The target was a DUF3892 domain-containing protein from Gammaproteobacteria.

Target sequence: MADRKVTKTGKGDGNVITKLCNSGEWWSPRSKDDAIDDIDSGRHSYYVMVGSSKVNIHVVNVGGKKHLRTDRDGKGKNNLEELPDC

Starting binder sequence: NKYGIHLTAKGKAIIVEMIEDMIYAVKKGKADAHAVRQFVRNFRRHNRLNHVDRRLIRRFARRVRRLGRGNPRGLERFLRRLLRIFLNAN

Predicted complex (target, then binder):
């Protein structure tokens, strides 16, 4: 239903993304698990801006665990790691 | 609408999204006490910022809290009523 712009991310060990944020948005902070459920269910989509380009956030399965990434195969650049901390 | 609620298109879209997310949480069995508290906080805050009648919103919030204490079917029904109310806001 909503296409949510992400401007900050929470990071844990190994730069794993733990939450998605946009300061001032009612839904922020959105936990990793909730954002994954939003994406998998098709209820919401999430994106970042890389320069002038809109880049979608995907759910990528790595070793049986779901993660939030901008690279579909988990082998490219995850633009979420570069965002400021929330 | 009969409640006298007036909202911009943006203000309406945000409240509708809030209610829809909470309905989904109830349907998935995820509407625990924390989720109910967070909904009430966001619901009251957003309506305050959009100058919706505070007495009315307090009444709605009280009912959400009450139903959220172990009546998920009643909570879903009331949230769907709230959804209709805010969808019809001008």
């Amino acid at each position: 239903m909503a296409d949510r712009k992400v401007t900050k991310t929470g990071k844990g060990d190994g730069n794993v993304i733990t939450k998605l944020c946009n300061s001032g948005e009612w839904w922020s902070p959105r936990s990793k698990d909730d954002a994954i459920d939003d994406i998998d269910s098709g209820r919401h989509s999430y994106y970042v801006m890389v320069g002038s380009s809109k880049v979608n956030i995907h759910v990528v399965n790595v070793g049986g665990k779901k993660h939030l990434r901008t690279d579909r195969d988990g082998k490219g650049k995850n633009n979420l790691e570069e965002l400021p901390d929330c | 609408n009969k409640y006298g609620i007036h909202l911009t298109a943006k203000g309406k879209a945000i409240i509708v999204e809030m209610i829809e997310d909470m309905i989904y949480a109830v349907k998935k069995g995820k509407a625990d006490a924390h989720a109910v508290r967070q909904f009430v906080r966001n619901f009251r805050r957003h309506n305050r910022l959009n100058h919706v009648d505070r007495r009315l919103i307090r009444r709605f919030a009280r009912r959400v809290r009450r139903l959220g204490r172990g009546n998920p079917r009643g909570l879903e029904r009331f949230l769907r009523r709230l959804l209709r109310i805010f969808l019809n806001a001008n």

All structures were predicted, and every binding outcome was computed from those structures rather than measured.

The first variant modified the binder through Tyr24 to Lys, and its predicted affinity for the target fell sharply. In the starting design, Tyr24 lay on the first helix and rested against Arg43 in a target loop. With lysine there, the complex could not be modelled with confidence. Placing a positive charge beside an arginine was a plausible cause, although no reliable structure was available to show it. The starting design remained the parent.

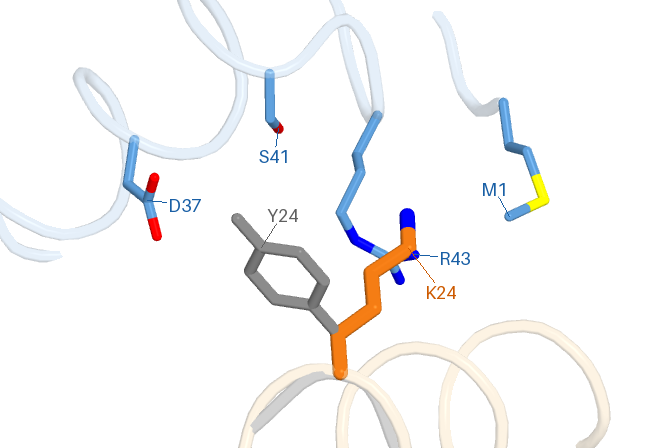
Tyr24 to Lys, overlaid on the parent's pose near target Met1, Asp37, Ser41 and Arg43, with the old side chain in gray, the new one in orange and target residues in blue. These views use one predicted model apiece and draw its polar contacts as dashes; a bond that most other predictions lack is treated as absent in the text.

In the computational screen, Tyr24 to Val was predicted to strengthen binding. Valine kept the contact with target Arg43, while binder Glu20 lost its hydrogen bond to the backbone of that residue. The aromatic ring was therefore dispensable, and a compact nonpolar side chain may have fitted better against the aliphatic part of the arginine. This variant became the parent.

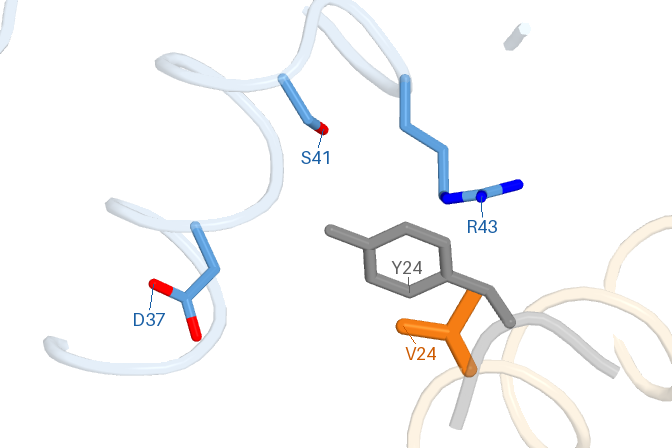
Tyr24 to Val, shown with target Asp37, Ser41 and Arg43.

Per the model, the combination of Lys2 to Leu, Glu20 to Asn and Leu49 to Arg probably boosted affinity. Binder positions 2, in a loop, and 49, on the second helix, made no persistent contact with the target before or after the edits. Glu20, on the first helix, had only grazed target Met1 and Arg43, and asparagine made no lasting contact in its place. The contacts did not explain the gain, which could not be assigned to any one edit. All three were carried forward.

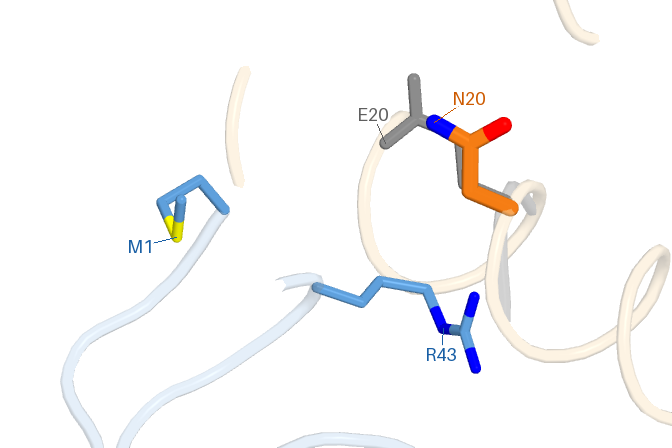
Glu20 to Asn, shown with target Met1 and Arg43.

With Glu17 to Asp, predicted binding went down. From the first helix, Glu17 formed a salt bridge with target Arg4 and lay against Trp26 and His44. Aspartate retained the salt bridge and the Trp26 contact but no longer reached His44. Because the charge was unchanged, the result suggested that the extra methylene of glutamate mattered, allowing one side chain to span these target residues. The parent was retained.

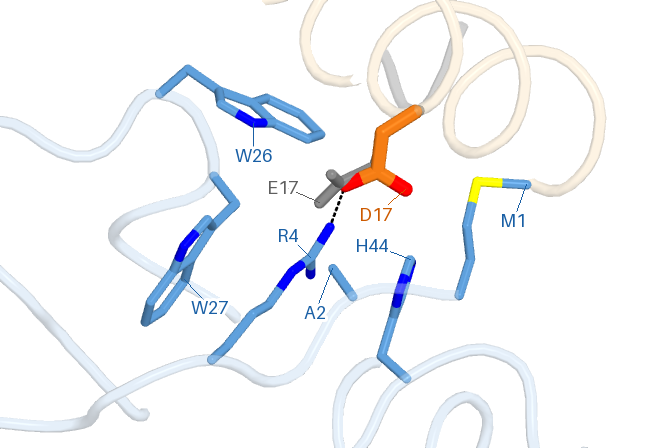
Glu17 to Asp, shown with target Met1, Ala2, Arg4, Trp26, Trp27 and His44.

The variant carrying Glu17 to Arg and Asn42 to Phe lost much of its predicted affinity, and no reliable binding arrangement emerged. The first edit replaced the acidic partner of target Arg4 with a like charge. The second removed the amide through which Asn42, on the binder's second helix, hydrogen-bonded to the backbone of target Trp26. Either could have been damaging, and their effects were not separated. Neither was kept.

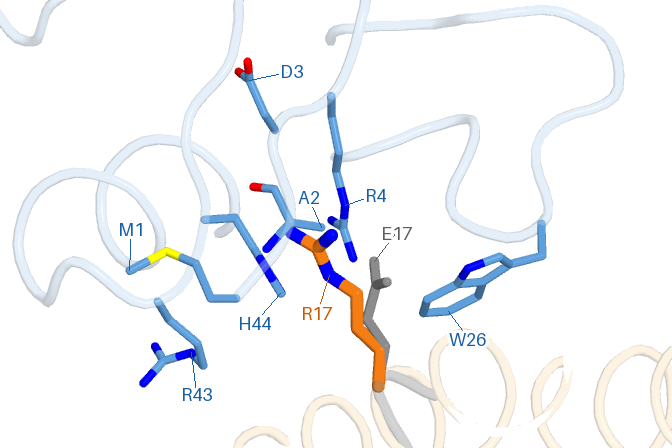
Glu17 to Arg, superimposed on the parent's pose, with target Met1, Ala2, Asp3, Arg4, Trp26, Arg43 and His44.

According to the model, Glu17 to Asp together with Asp32 to Asn and Ala89 to Ser likely diminished binding by a wide margin. Asp17 still touched target Trp26, but this time it lacked both the Arg4 salt bridge and the His44 contact. Binder positions 32 and 89 lay in loops and did not engage the target in either form. The missing salt bridge was consistent with a larger loss than Asp17 alone had produced, although indirect effects of the loop edits could not be excluded. The parent was unchanged.

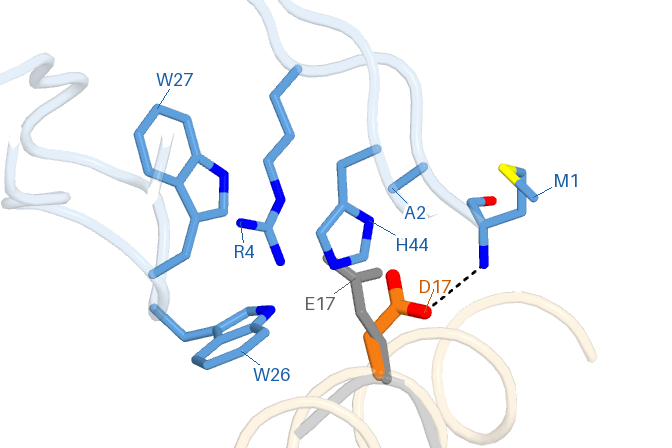
Glu17 to Asp in the three-edit variant, shown with target Met1, Ala2, Arg4, Trp26, Trp27 and His44.

The binder was next modified through Ile14 to Glu, Glu17 to Gln and Asp21 to Gln, and its computed affinity dropped steeply. In the parent, Asp21 formed salt bridges with target Arg4 and Arg30, hydrogen-bonded to His44, and lay against both His44 and Trp26. Ile14, earlier on the same helix, only brushed Trp26. The variant could not be placed confidently on the target. Glutamine can form hydrogen bonds but carries no charge, so the loss of both acids facing Arg4 was a likely contributor, and the new acid at position 14 did not compensate. The edits were discarded.

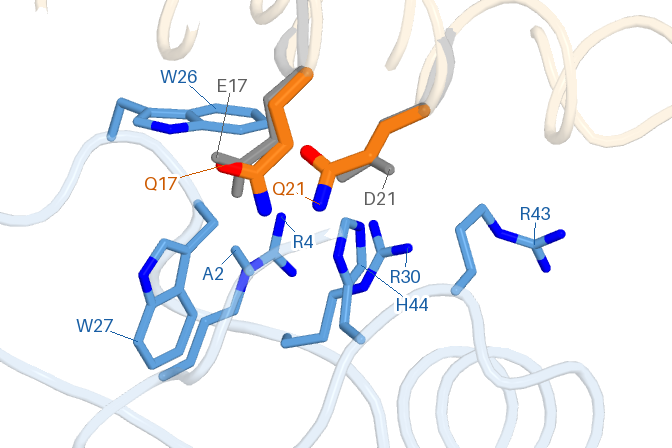
Asp21 to Gln and Glu17 to Gln, overlaid on the parent's pose, with target Ala2, Arg4, Trp26, Trp27, Arg30, Arg43 and His44.

In the screen, Glu17 to Ala, Asp21 to Leu and Val24 to Ala were together predicted to weaken binding greatly. No dependable complex was obtained. These edits removed the carboxylates that had paired with target Arg4 and Arg30 and shortened the side chain lying against Arg43. Nonpolar groups, like the amides before them, appeared to be poor substitutes for the acids opposite this basic patch, though the contribution of each edit was unknown. The parent was kept.

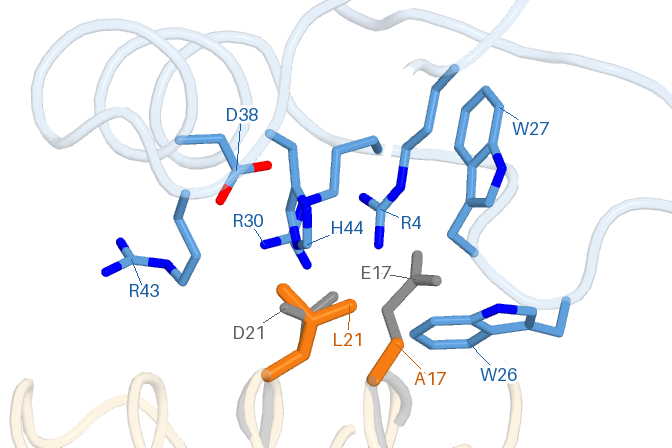
Asp21 to Leu and Glu17 to Ala, placed on the parent's pose, with target Arg4, Trp26, Trp27, Arg30, Asp38, Arg43 and His44.

Per the model, Glu17 to Tyr with Met18 to Leu probably lowered affinity substantially. Both parent residues had contacted target Trp26 from the first helix, and the variant gave no trustworthy pose. Tyrosine could in principle stack against a tryptophan, but it could not replace the salt bridge to Arg4. Leucine preserved the hydrophobic character of position 18 while exchanging a flexible chain for a branched one. The damage could not be apportioned, and both edits were dropped.

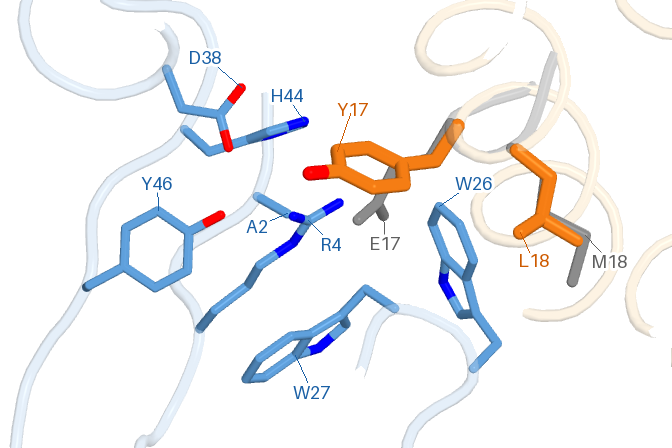
Glu17 to Tyr and Met18 to Leu, superimposed on the parent's pose, with target Ala2, Arg4, Trp26, Trp27, Asp38, His44 and Tyr46.

With Ala89 to Ser alone, predicted binding stayed about the same. This position lay in the loop at the binder's C-terminus, where neither side chain made lasting contact with the target. The result suggested that this edit had contributed little to the earlier loss seen when it accompanied Asp17 and Asn32. It was not carried forward.

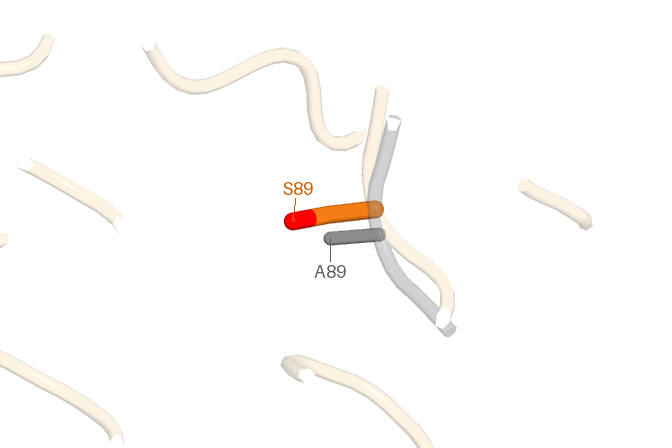
Ala89 to Ser, with no target residue close enough to be drawn.

The Ile14 to Ala variant lost a large part of its predicted affinity. Both side chains made only marginal contact with target Trp26, so the local contacts did not account for the effect. Elsewhere, binder Glu17 gained a hydrogen bond to Trp26, but the salt bridges from binder Asp21 to target Arg30 and from binder Lys30 to target Asp34 disappeared. One interpretation was that the bulk of isoleucine helped position the first helix, and that removing it disturbed charge pairs farther along the interface. Ile14 was retained.

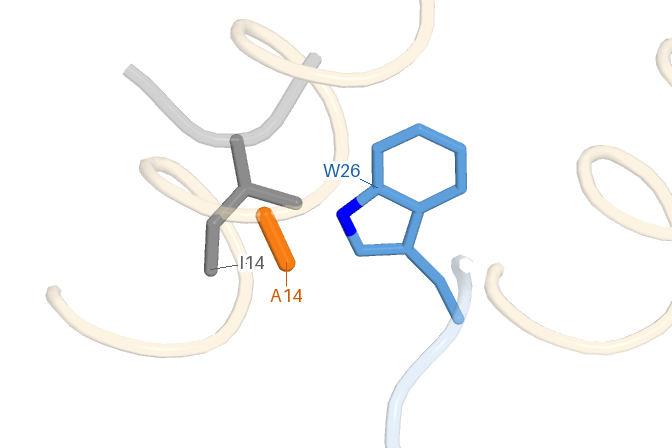
Ile14 to Ala, shown with target Trp26.

The model indicated that Ile14 to Trp with Met18 to Val likely diminished binding severely, and it found no credible placement for the binder. These positions were one helical turn apart, both near target Trp26. Tryptophan may have crowded that region, whereas the shorter, beta-branched valine may have lost the contact made by methionine. Neither explanation was tested separately, and the parent stood.

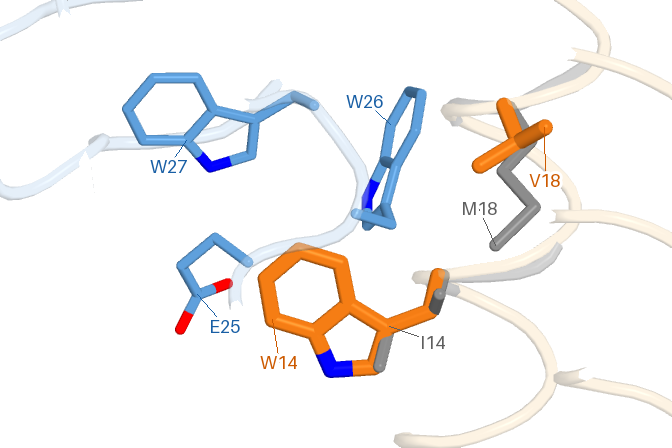
Ile14 to Trp and Met18 to Val, overlaid on the parent's pose, with target Glu25, Trp26 and Trp27.

Gln38 to Arg and Leu82 to Ile were introduced together, and the binder's predicted affinity rose. Gln38, on the second helix, had made no consistent contact with the target. Arginine hydrogen-bonded to the backbone of target Trp27, Ser28 and Pro29 and also lay against Pro29. Its length and hydrogen-bond donors were well suited to the exposed carbonyl groups of a loop. Position 82, on the fourth helix, did not engage the target before or after. The new contacts made Arg38 the more plausible source of the gain, although it was not tested alone. This variant became the parent.

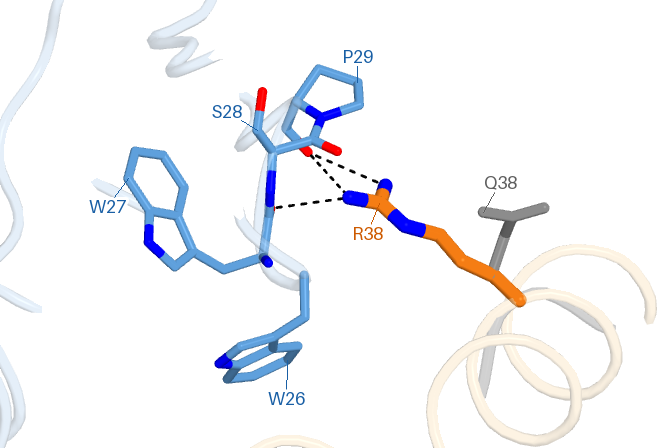
Gln38 to Arg, shown with target Trp26, Trp27, Ser28 and Pro29.

In the screen, Val24 to Ile was predicted to weaken binding. Isoleucine rested against target Arg43 as valine had, so no lost contact explained the difference. Taken with the advantage of valine over tyrosine, the result suggested that this site preferred a compact side chain and that even one added carbon worsened the fit. Val24 was retained.

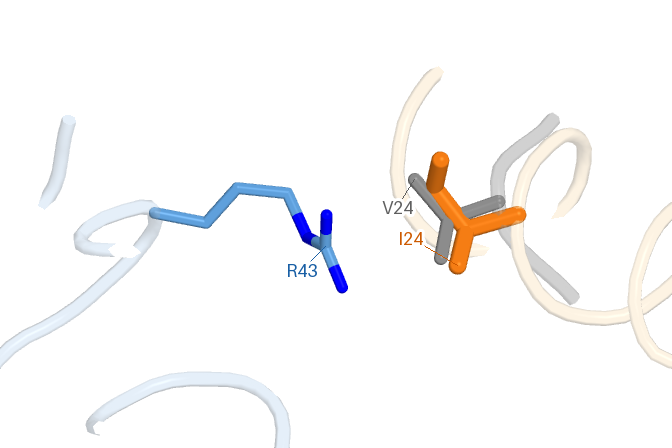
Val24 to Ile, shown with target Arg43.

Per the model, the combination of Asp21 to Ser, Val24 to Glu and Lys28 to Phe probably lowered affinity drastically. No well-defined complex was predicted. In the parent, Lys28, on the first helix, formed salt bridges with Asp34 and Asp37 on a target helix, despite lying near the like-charged Arg43. Phenylalanine could not make those pairs, and serine could not reproduce the salt bridges from Asp21 to target Arg4 and Arg30. Any attraction between Glu24 and Arg43 was apparently insufficient to offset the other changes. None of the edits was adopted.

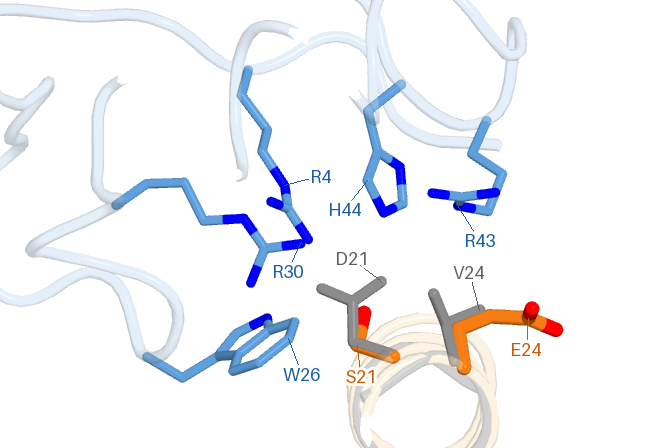
Asp21 to Ser and Val24 to Glu, placed on the parent's pose, with target Arg4, Trp26, Arg30, Arg43 and His44.

With Val16 to Glu, Glu17 to Asp and His51 to Gly, predicted binding went down. In this parent, Glu17 contacted target Ala2, Trp26 and His44 and paired with Arg4, whereas Asp17 kept only the His44 contact. Binder positions 16, on the first helix, and 51, in a loop, had no lasting target contact in either form. The decline agreed with the other Asp17 variants, each of which had lost some part of the glutamate's interactions. The parent was retained.

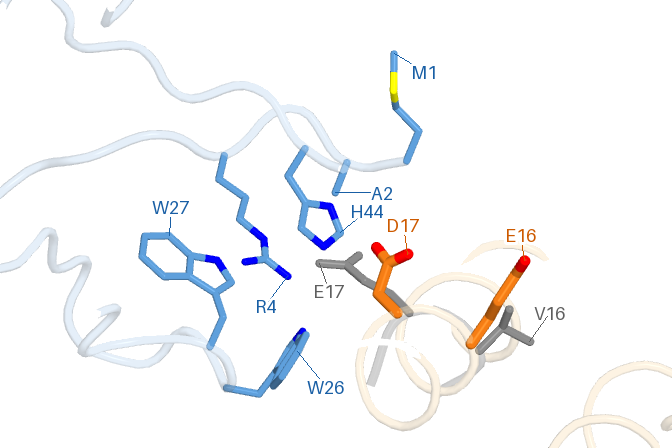
Glu17 to Asp and Val16 to Glu, shown with target Met1, Ala2, Arg4, Trp26, Trp27 and His44.

The best design overall carried Lys2 to Leu, Glu20 to Asn, Tyr24 to Val, Gln38 to Arg, Leu49 to Arg and Leu82 to Ile. It was predicted to bind far better than the starting design, and its interface was modelled with confidence.

Final binder sequence: NLYGIHLTAKGKAIIVEMINDMIVAVKKGKADAHAVRRFVRNFRRHNRRNHVDRRLIRRFARRVRRLGRGNPRGLERFLRRILRIFLNAN

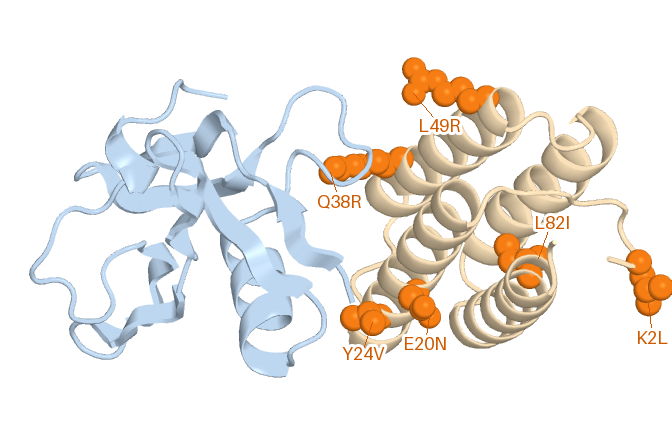
The whole final complex, with the target in pale blue, the binder in pale orange and side chains that differ from the starting design as orange spheres.

Overall, the predictions favored a first helix that matched the target's charges and covered its Trp26. Binder Glu17 and Asp21 supplied acids to the basic patch of target Arg4 and Arg30 and also contacted Trp26 and His44, while binder Lys28 and Lys30 met the acidic patch of target Asp34 and Asp37. Hydrophobic Met18 lay against Trp26, Ile14 was preferred to alanine nearby, and compact Val24 suited target Arg43. From the second helix, binder Arg38 and Asn42 provided hydrogen bonds to the backbone of the target loop from Trp26 to Pro29. The predictions argued against shortening Glu17, trimming Ile14 to alanine, and placing lysine or a larger nonpolar residue at position 24. They also disfavored every variant that removed the negative charge at position 17 or 21, although those edits were tested only in combination with others.